The target was a muconolactone isomerase domain-containing protein from Bacteroidota, and the sequence used may represent a single domain of it. The site, engaged by a nanobody (VHH), comprised a largely helical surface and an adjoining hydrophobic patch that included strand and loop residues.

Target sequence: MMKDIYLVHITLPDVFTPKFYALIPPHRNKINELLEQGVIRSYSLDMERKNIWVFIEGISEQEVMDILSTFPIIKEVKVNITELAYFDSAPINFPDLIMN

Starting nanobody sequence: QVQLVESGGGMVQPGGSLRLSCAASGFTFSDYIMAWVRRAPGKGPEWVSTITQDPDETVYADSVKGRFTISRDNAKNTLYLQMNSLKPEDTALYYCARMDEEQVNFGGLGGFYWGQGTQVTVSS

Both chains were numbered sequentially, without an antibody numbering scheme. All structures and binding effects described here were computed, and none was measured.

In the starting model, binder residues I33 (CDR1), W47 (framework), and T50, T52 and V59 (CDR2) covered the target's helical surface between P18 and P26. CDR3 contributed M99, E101, V104 and F106. Each mutant was made from and compared with the current lead, initially the starting nanobody.

## Mutant 1: E102→D

E102→D shortened a CDR3 glutamate that only grazed target R49. Predicted affinity held after the substitution, and the lead was unchanged. Aspartate made the same marginal contact, suggesting that the length of this acidic side chain mattered little.

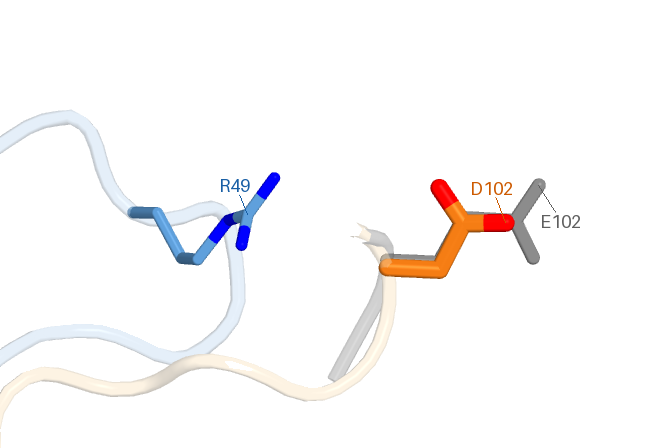
Binder E102→D beside target R49, with the old side chain in gray, the new one in orange and the target residue in blue. Dashes in these pictures mark polar contacts in a single prediction; the text goes by what most predictions agree on, which may be fewer bonds.

## Mutant 2: E101→W

E101→W replaced a CDR3 residue that lay against target Y21 and made a backbone hydrogen bond to target R49. This mutant was predicted to bind more weakly than the current lead and was dropped. Tryptophan kept both interactions, so the contacts did not explain the loss.

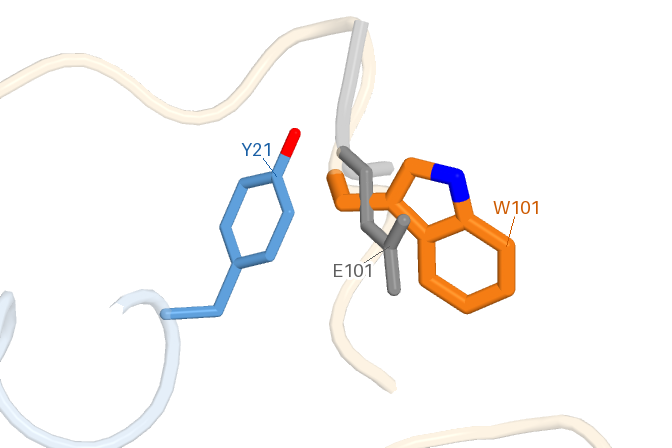
Binder E101→W beside target Y21.

## Mutant 3: E57→D

E57→D altered a CDR2 residue in faint contact with target K19. In the model, it appeared to leave the nanobody no better or worse at binding, and it was not adopted. Aspartate settled against K19 and formed a salt bridge with it, while binder V59 lost contact with target P26. The gain and loss may have cancelled.

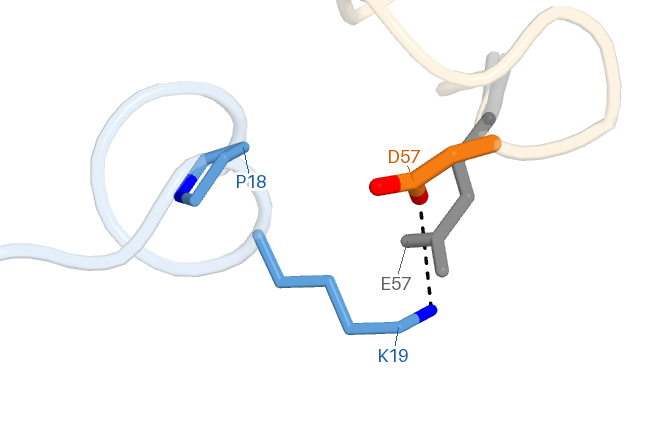
Binder E57→D with target P18 and K19.

## Mutant 4: V59→W

V59→W enlarged a CDR2 residue resting on target A22 and P26. There was reason to expect much weaker binding, and valine was retained. Tryptophan touched target K19, A22 and L23 but not P26, and binder E57 gained a salt bridge to K19. The added contacts did not compensate, perhaps because the bulky indole fitted the helical surface poorly.

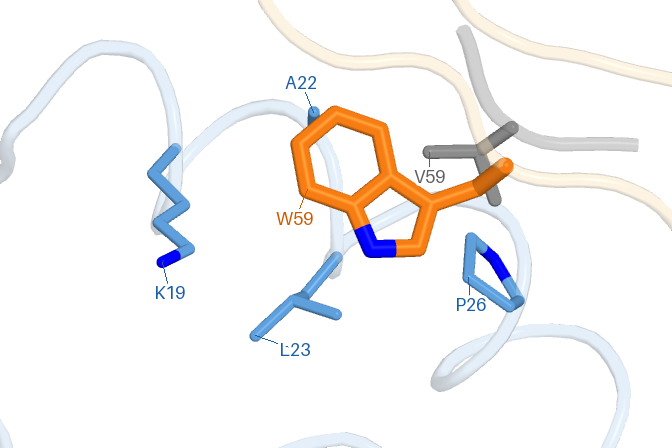
Binder V59→W with target K19, A22, L23 and P26.

## Mutant 5: E101→V

E101→V removed the charge from the residue that contacted target Y21 and hydrogen-bonded through the backbone to target R49. The substitution left the predicted strength of the interaction about the same and was not kept. Valine preserved both contacts, although binder V104 no longer touched Y21. The charge therefore seemed dispensable, and tryptophan's earlier penalty may have reflected its size.

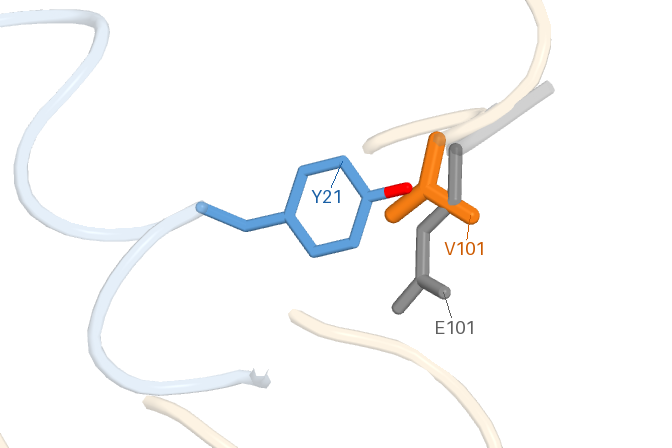
Binder E101→V beside target Y21.

## Mutant 6: T50→D

T50→D introduced a charge where a CDR2 threonine met target A22. As a result, predicted affinity fell sharply, and the mutant was discarded. The complex could not be modelled reliably, so no new contacts could be assigned. One possible cause was the cost of burying a carboxylate against a nonpolar surface.

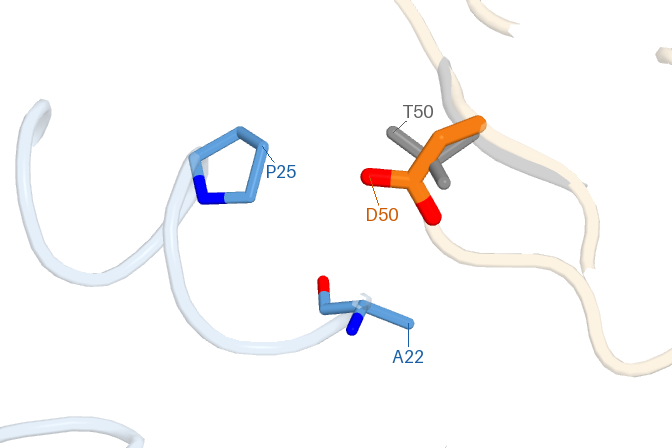
Binder T50→D, with the mutant superimposed on the earlier design's pose, near target A22 and P25.

## Mutant 7: T50→S

T50→S removed a methyl group from the same threonine next to target A22. This mutant was predicted to bind about as strongly as the current lead, which stayed in place. Serine only brushed target P25, while binder F112 gained contact with P25 and binder V59 lost target P26. The position appeared to accept a small neutral residue more readily than an acidic one.

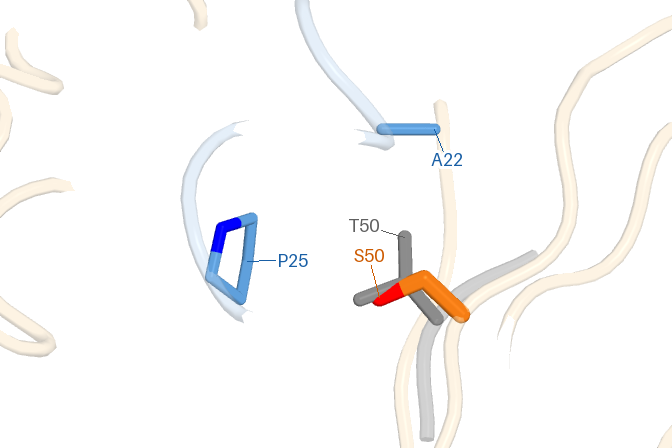
Binder T50→S with target A22 and P25.

## Mutant 8: F106→M

F106→M replaced the CDR3 phenylalanine that sat among target L12, F16, F20, I24, H27, L45 and I52, with a backbone hydrogen bond to target R28. In the model, the nanobody appeared worse at binding, and phenylalanine was retained. Methionine lost F16 and H27, reached target I73, and made its backbone hydrogen bond to target Y43 instead. A flexible chain probably filled this pocket less well than a flat ring.

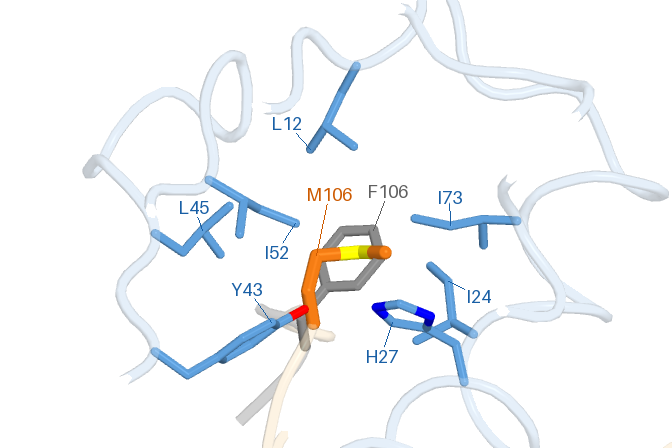
Binder F106→M among target L12, I24, H27, Y43, L45, I52 and I73.

## Mutant 9: V104→E

V104→E placed a charge at a CDR3 position that contacted target Y21 and I24 and made a backbone hydrogen bond to target R49. Binding was expected to be far weaker, and the substitution was rejected. Glutamate found no stable target contact. Binder Q103 came to rest on R49, but binder I33 lost target P18, and binder M99 and E101 lost Y21. A carboxylate at this hydrophobic spot seemed to unsettle the wider interface.

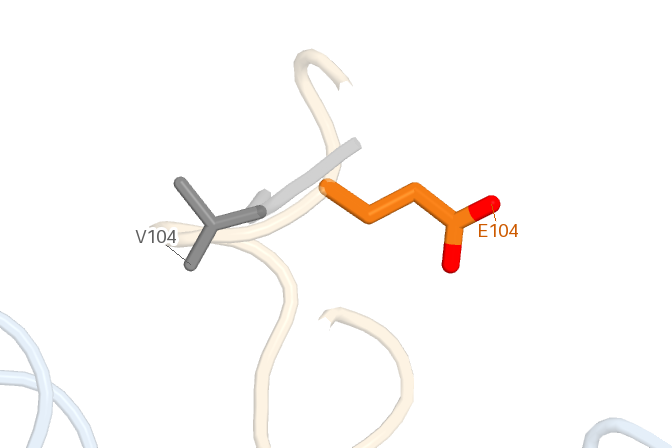
Binder V104→E, with the old binder superimposed on the new pose.

## Mutant 10: I33→F

I33→F changed the CDR1 residue lying against target P18 and Y21. The main finding was a greatly weakened predicted interaction, so isoleucine stayed. No dependable binding geometry emerged. The larger, rigid ring may have crowded the helical surface, although there were no reliable contacts to confirm this.

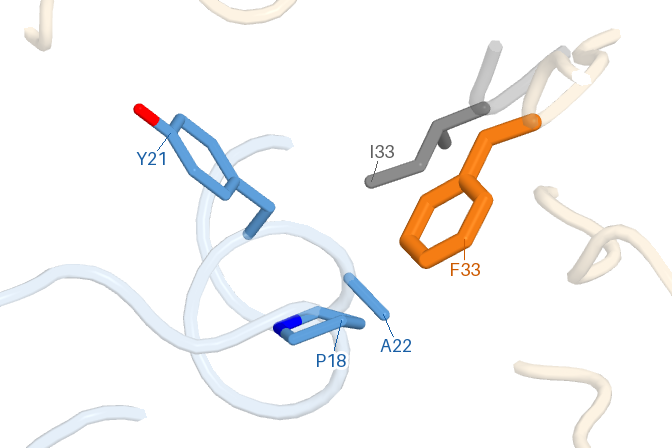
Binder I33→F with target P18, Y21 and A22.

## Mutant 11: N105→L

N105→L put a hydrophobic residue in place of a CDR3 asparagine that scarcely reached target L45. Computed affinity decreased steeply as a result, and the mutant was set aside. Leucine contacted target F16, I24 and R49, and other contacts shifted: binder V59, for example, exchanged target P26 for L23. Binder E101 and V104 both lost their backbone hydrogen bonds to R49, suggesting that the new packing came at the expense of a favorable loop arrangement.

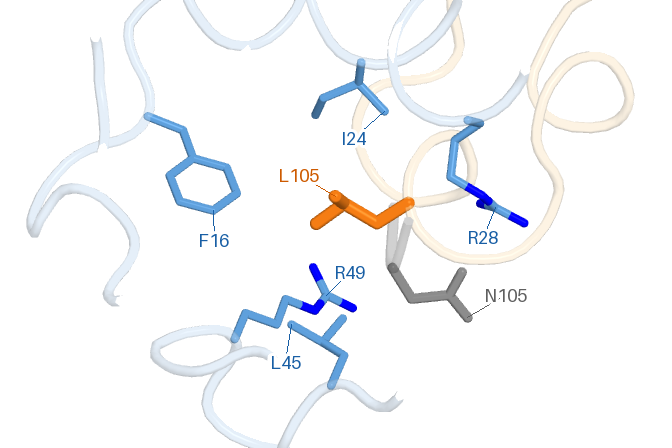
Binder N105→L with target F16, I24, R28, L45 and R49.

## Mutant 12: G108→D

G108→D added an acidic side chain where a CDR3 glycine lightly touched target R28. This mutant was predicted to bind more strongly than the current lead and replaced it. Aspartate formed a salt bridge with R28 and a hydrogen bond with target N32. The gain probably came from pairing with these polar helix residues without sacrificing existing contacts, and D108 was carried forward.

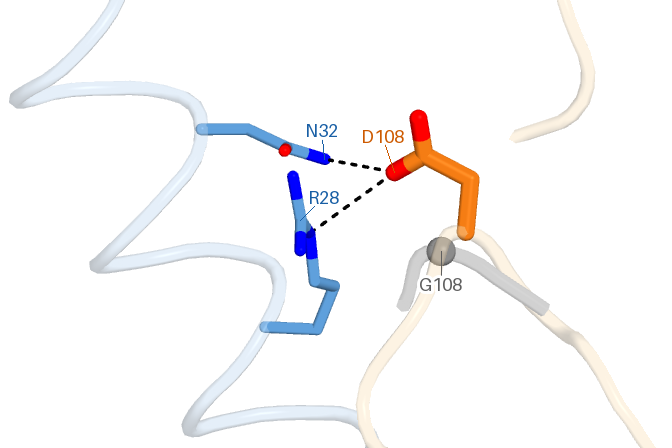
Binder G108→D with target R28 and N32.

## Mutant 13: F106→I

F106→I exchanged the phenylalanine that filled the target's hydrophobic pocket, and hydrogen-bonded through the backbone to target R28, for a branched aliphatic residue. In the model, this left the nanobody much worse at binding, and it was not kept. Isoleucine touched target L12, I24, H27, Y43 and I52, but lost F16, F20, L45 and the bond to R28. Binder D108 also lost its salt bridge and hydrogen bond, suggesting that the fit in the pocket helped position the nearby loop.

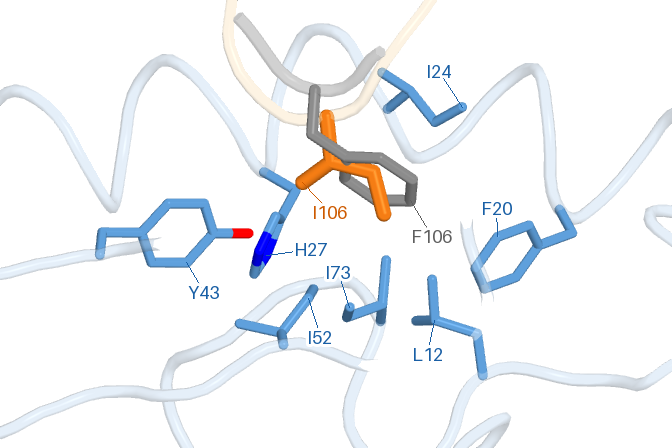
Binder F106→I among target L12, F20, I24, H27, Y43, I52 and I73.

## Mutant 14: Q103→E

Q103→E added a negative charge to a CDR3 residue in glancing contact with target R49. There was reason to expect neither stronger nor weaker binding, and the lead stood. Glutamate likewise only skimmed R49 and formed no salt bridge. Mere proximity to an opposite charge was apparently insufficient.

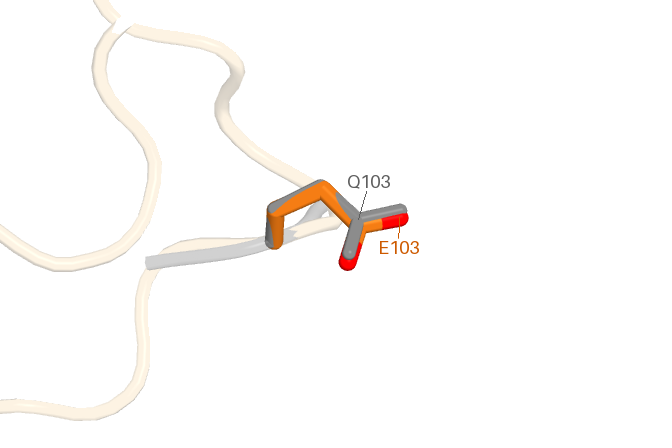
Close-up of binder Q103→E.

## Mutant 15: F106→W

F106→W enlarged the aromatic ring in the pocket lined by target F20, I24, L45 and their neighbors. The substitution severely weakened the predicted interaction and was discarded. Tryptophan retained all of phenylalanine's contacts and added target I73, but binder D108 lost its bonds to target R28 and N32. Accommodating the larger ring may have displaced the adjoining loop.

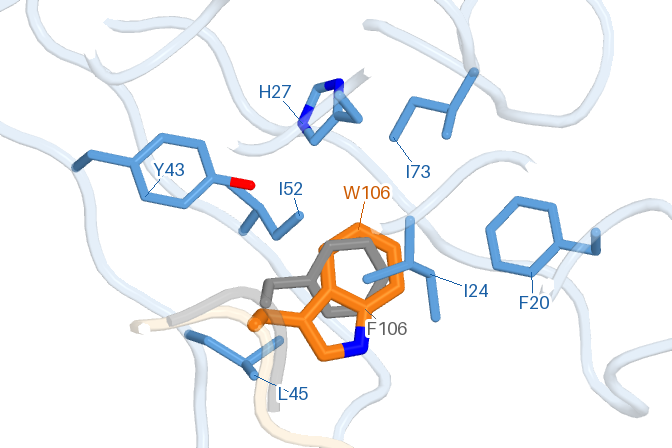
Binder F106→W among target F20, I24, H27, Y43, L45, I52 and I73.

## Mutant 16: V104→Y

V104→Y introduced a large aromatic residue where valine met target Y21 and I24 and made a backbone hydrogen bond to target R49. As a result, modelled affinity dropped markedly, and valine was retained. Tyrosine kept I24 and the R49 bond but lost Y21. Binder G107 gained a backbone hydrogen bond to target R28, while binder D108 lost target R28 and N32. Excess bulk, like charge before it, seemed to disturb the seating of CDR3.

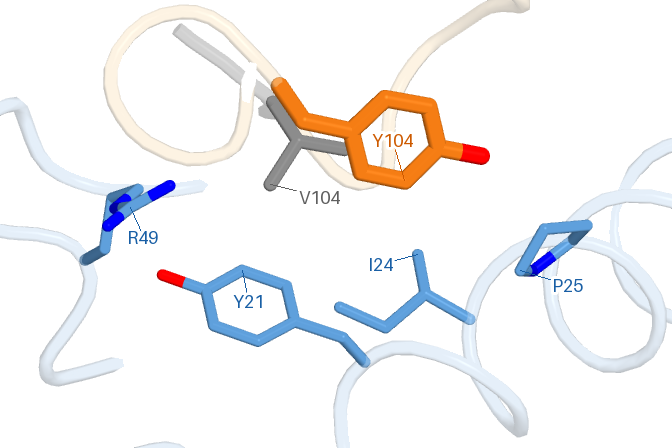
Binder V104→Y with target Y21, I24, P25 and R49.

## Mutant 17: E57→Y

E57→Y replaced the CDR2 glutamate that only just reached target K19. This mutant was predicted to bind more strongly than the current lead and succeeded it. Tyrosine lay against target K19 and A22, although binder V104 lost contact with target Y21. The ring probably covered the aliphatic part of the lysine and the alanine methyl group, which may have been worth more than the salt bridge formed by aspartate at this position.

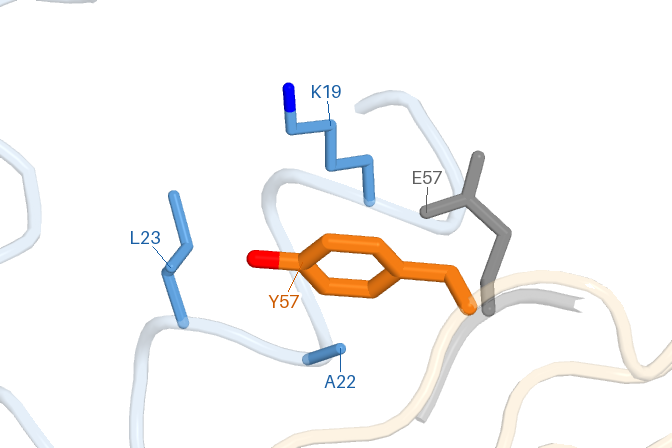
Binder E57→Y with target K19, A22 and L23.

## Final design and preferences of the site

The best design overall combined G108→D and E57→Y. It was predicted to bind more strongly than the starting nanobody, and its interface was modelled with confidence.

Final nanobody sequence: QVQLVESGGGMVQPGGSLRLSCAASGFTFSDYIMAWVRRAPGKGPEWVSTITQDPDYTVYADSVKGRFTISRDNAKNTLYLQMNSLKPEDTALYYCARMDEEQVNFGDLGGFYWGQGTQVTVSS

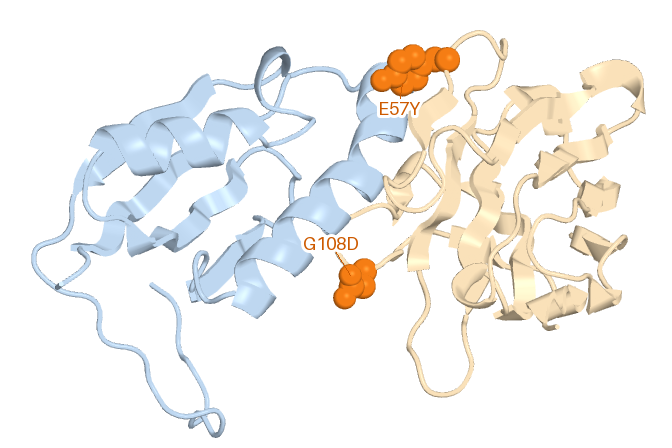
The final complex, with the target in pale blue, the binder in pale orange and the substituted binder side chains Y57 and D108 as orange spheres.

The predictions favored a CDR3 anchored by phenylalanine at binder position 106, where methionine, isoleucine and tryptophan all fared worse in the target's hydrophobic pocket. Around this anchor, they favored compact, nonpolar valine at 104, asparagine over leucine at 105, intact backbone hydrogen bonds from 101 and 104 to target R49, and aspartate at 108 to pair with target R28 and N32. Conservative substitutions at binder positions 102 and 103 made little difference.

Along the helical surface, the predictions favored tyrosine at binder position 57 against target K19 and A22, modest aliphatic residues at 33 and 59, and a small neutral residue at 50. Binder W47, T52, M99 and F112 also contacted this surface but were not varied. The models disfavored acidic residues at binder positions 50 and 104 and bulky aromatic residues at 33, 59, 101 and 104, as well as extra packing gained at the cost of CDR3's polar bonds to target R28, N32 or R49.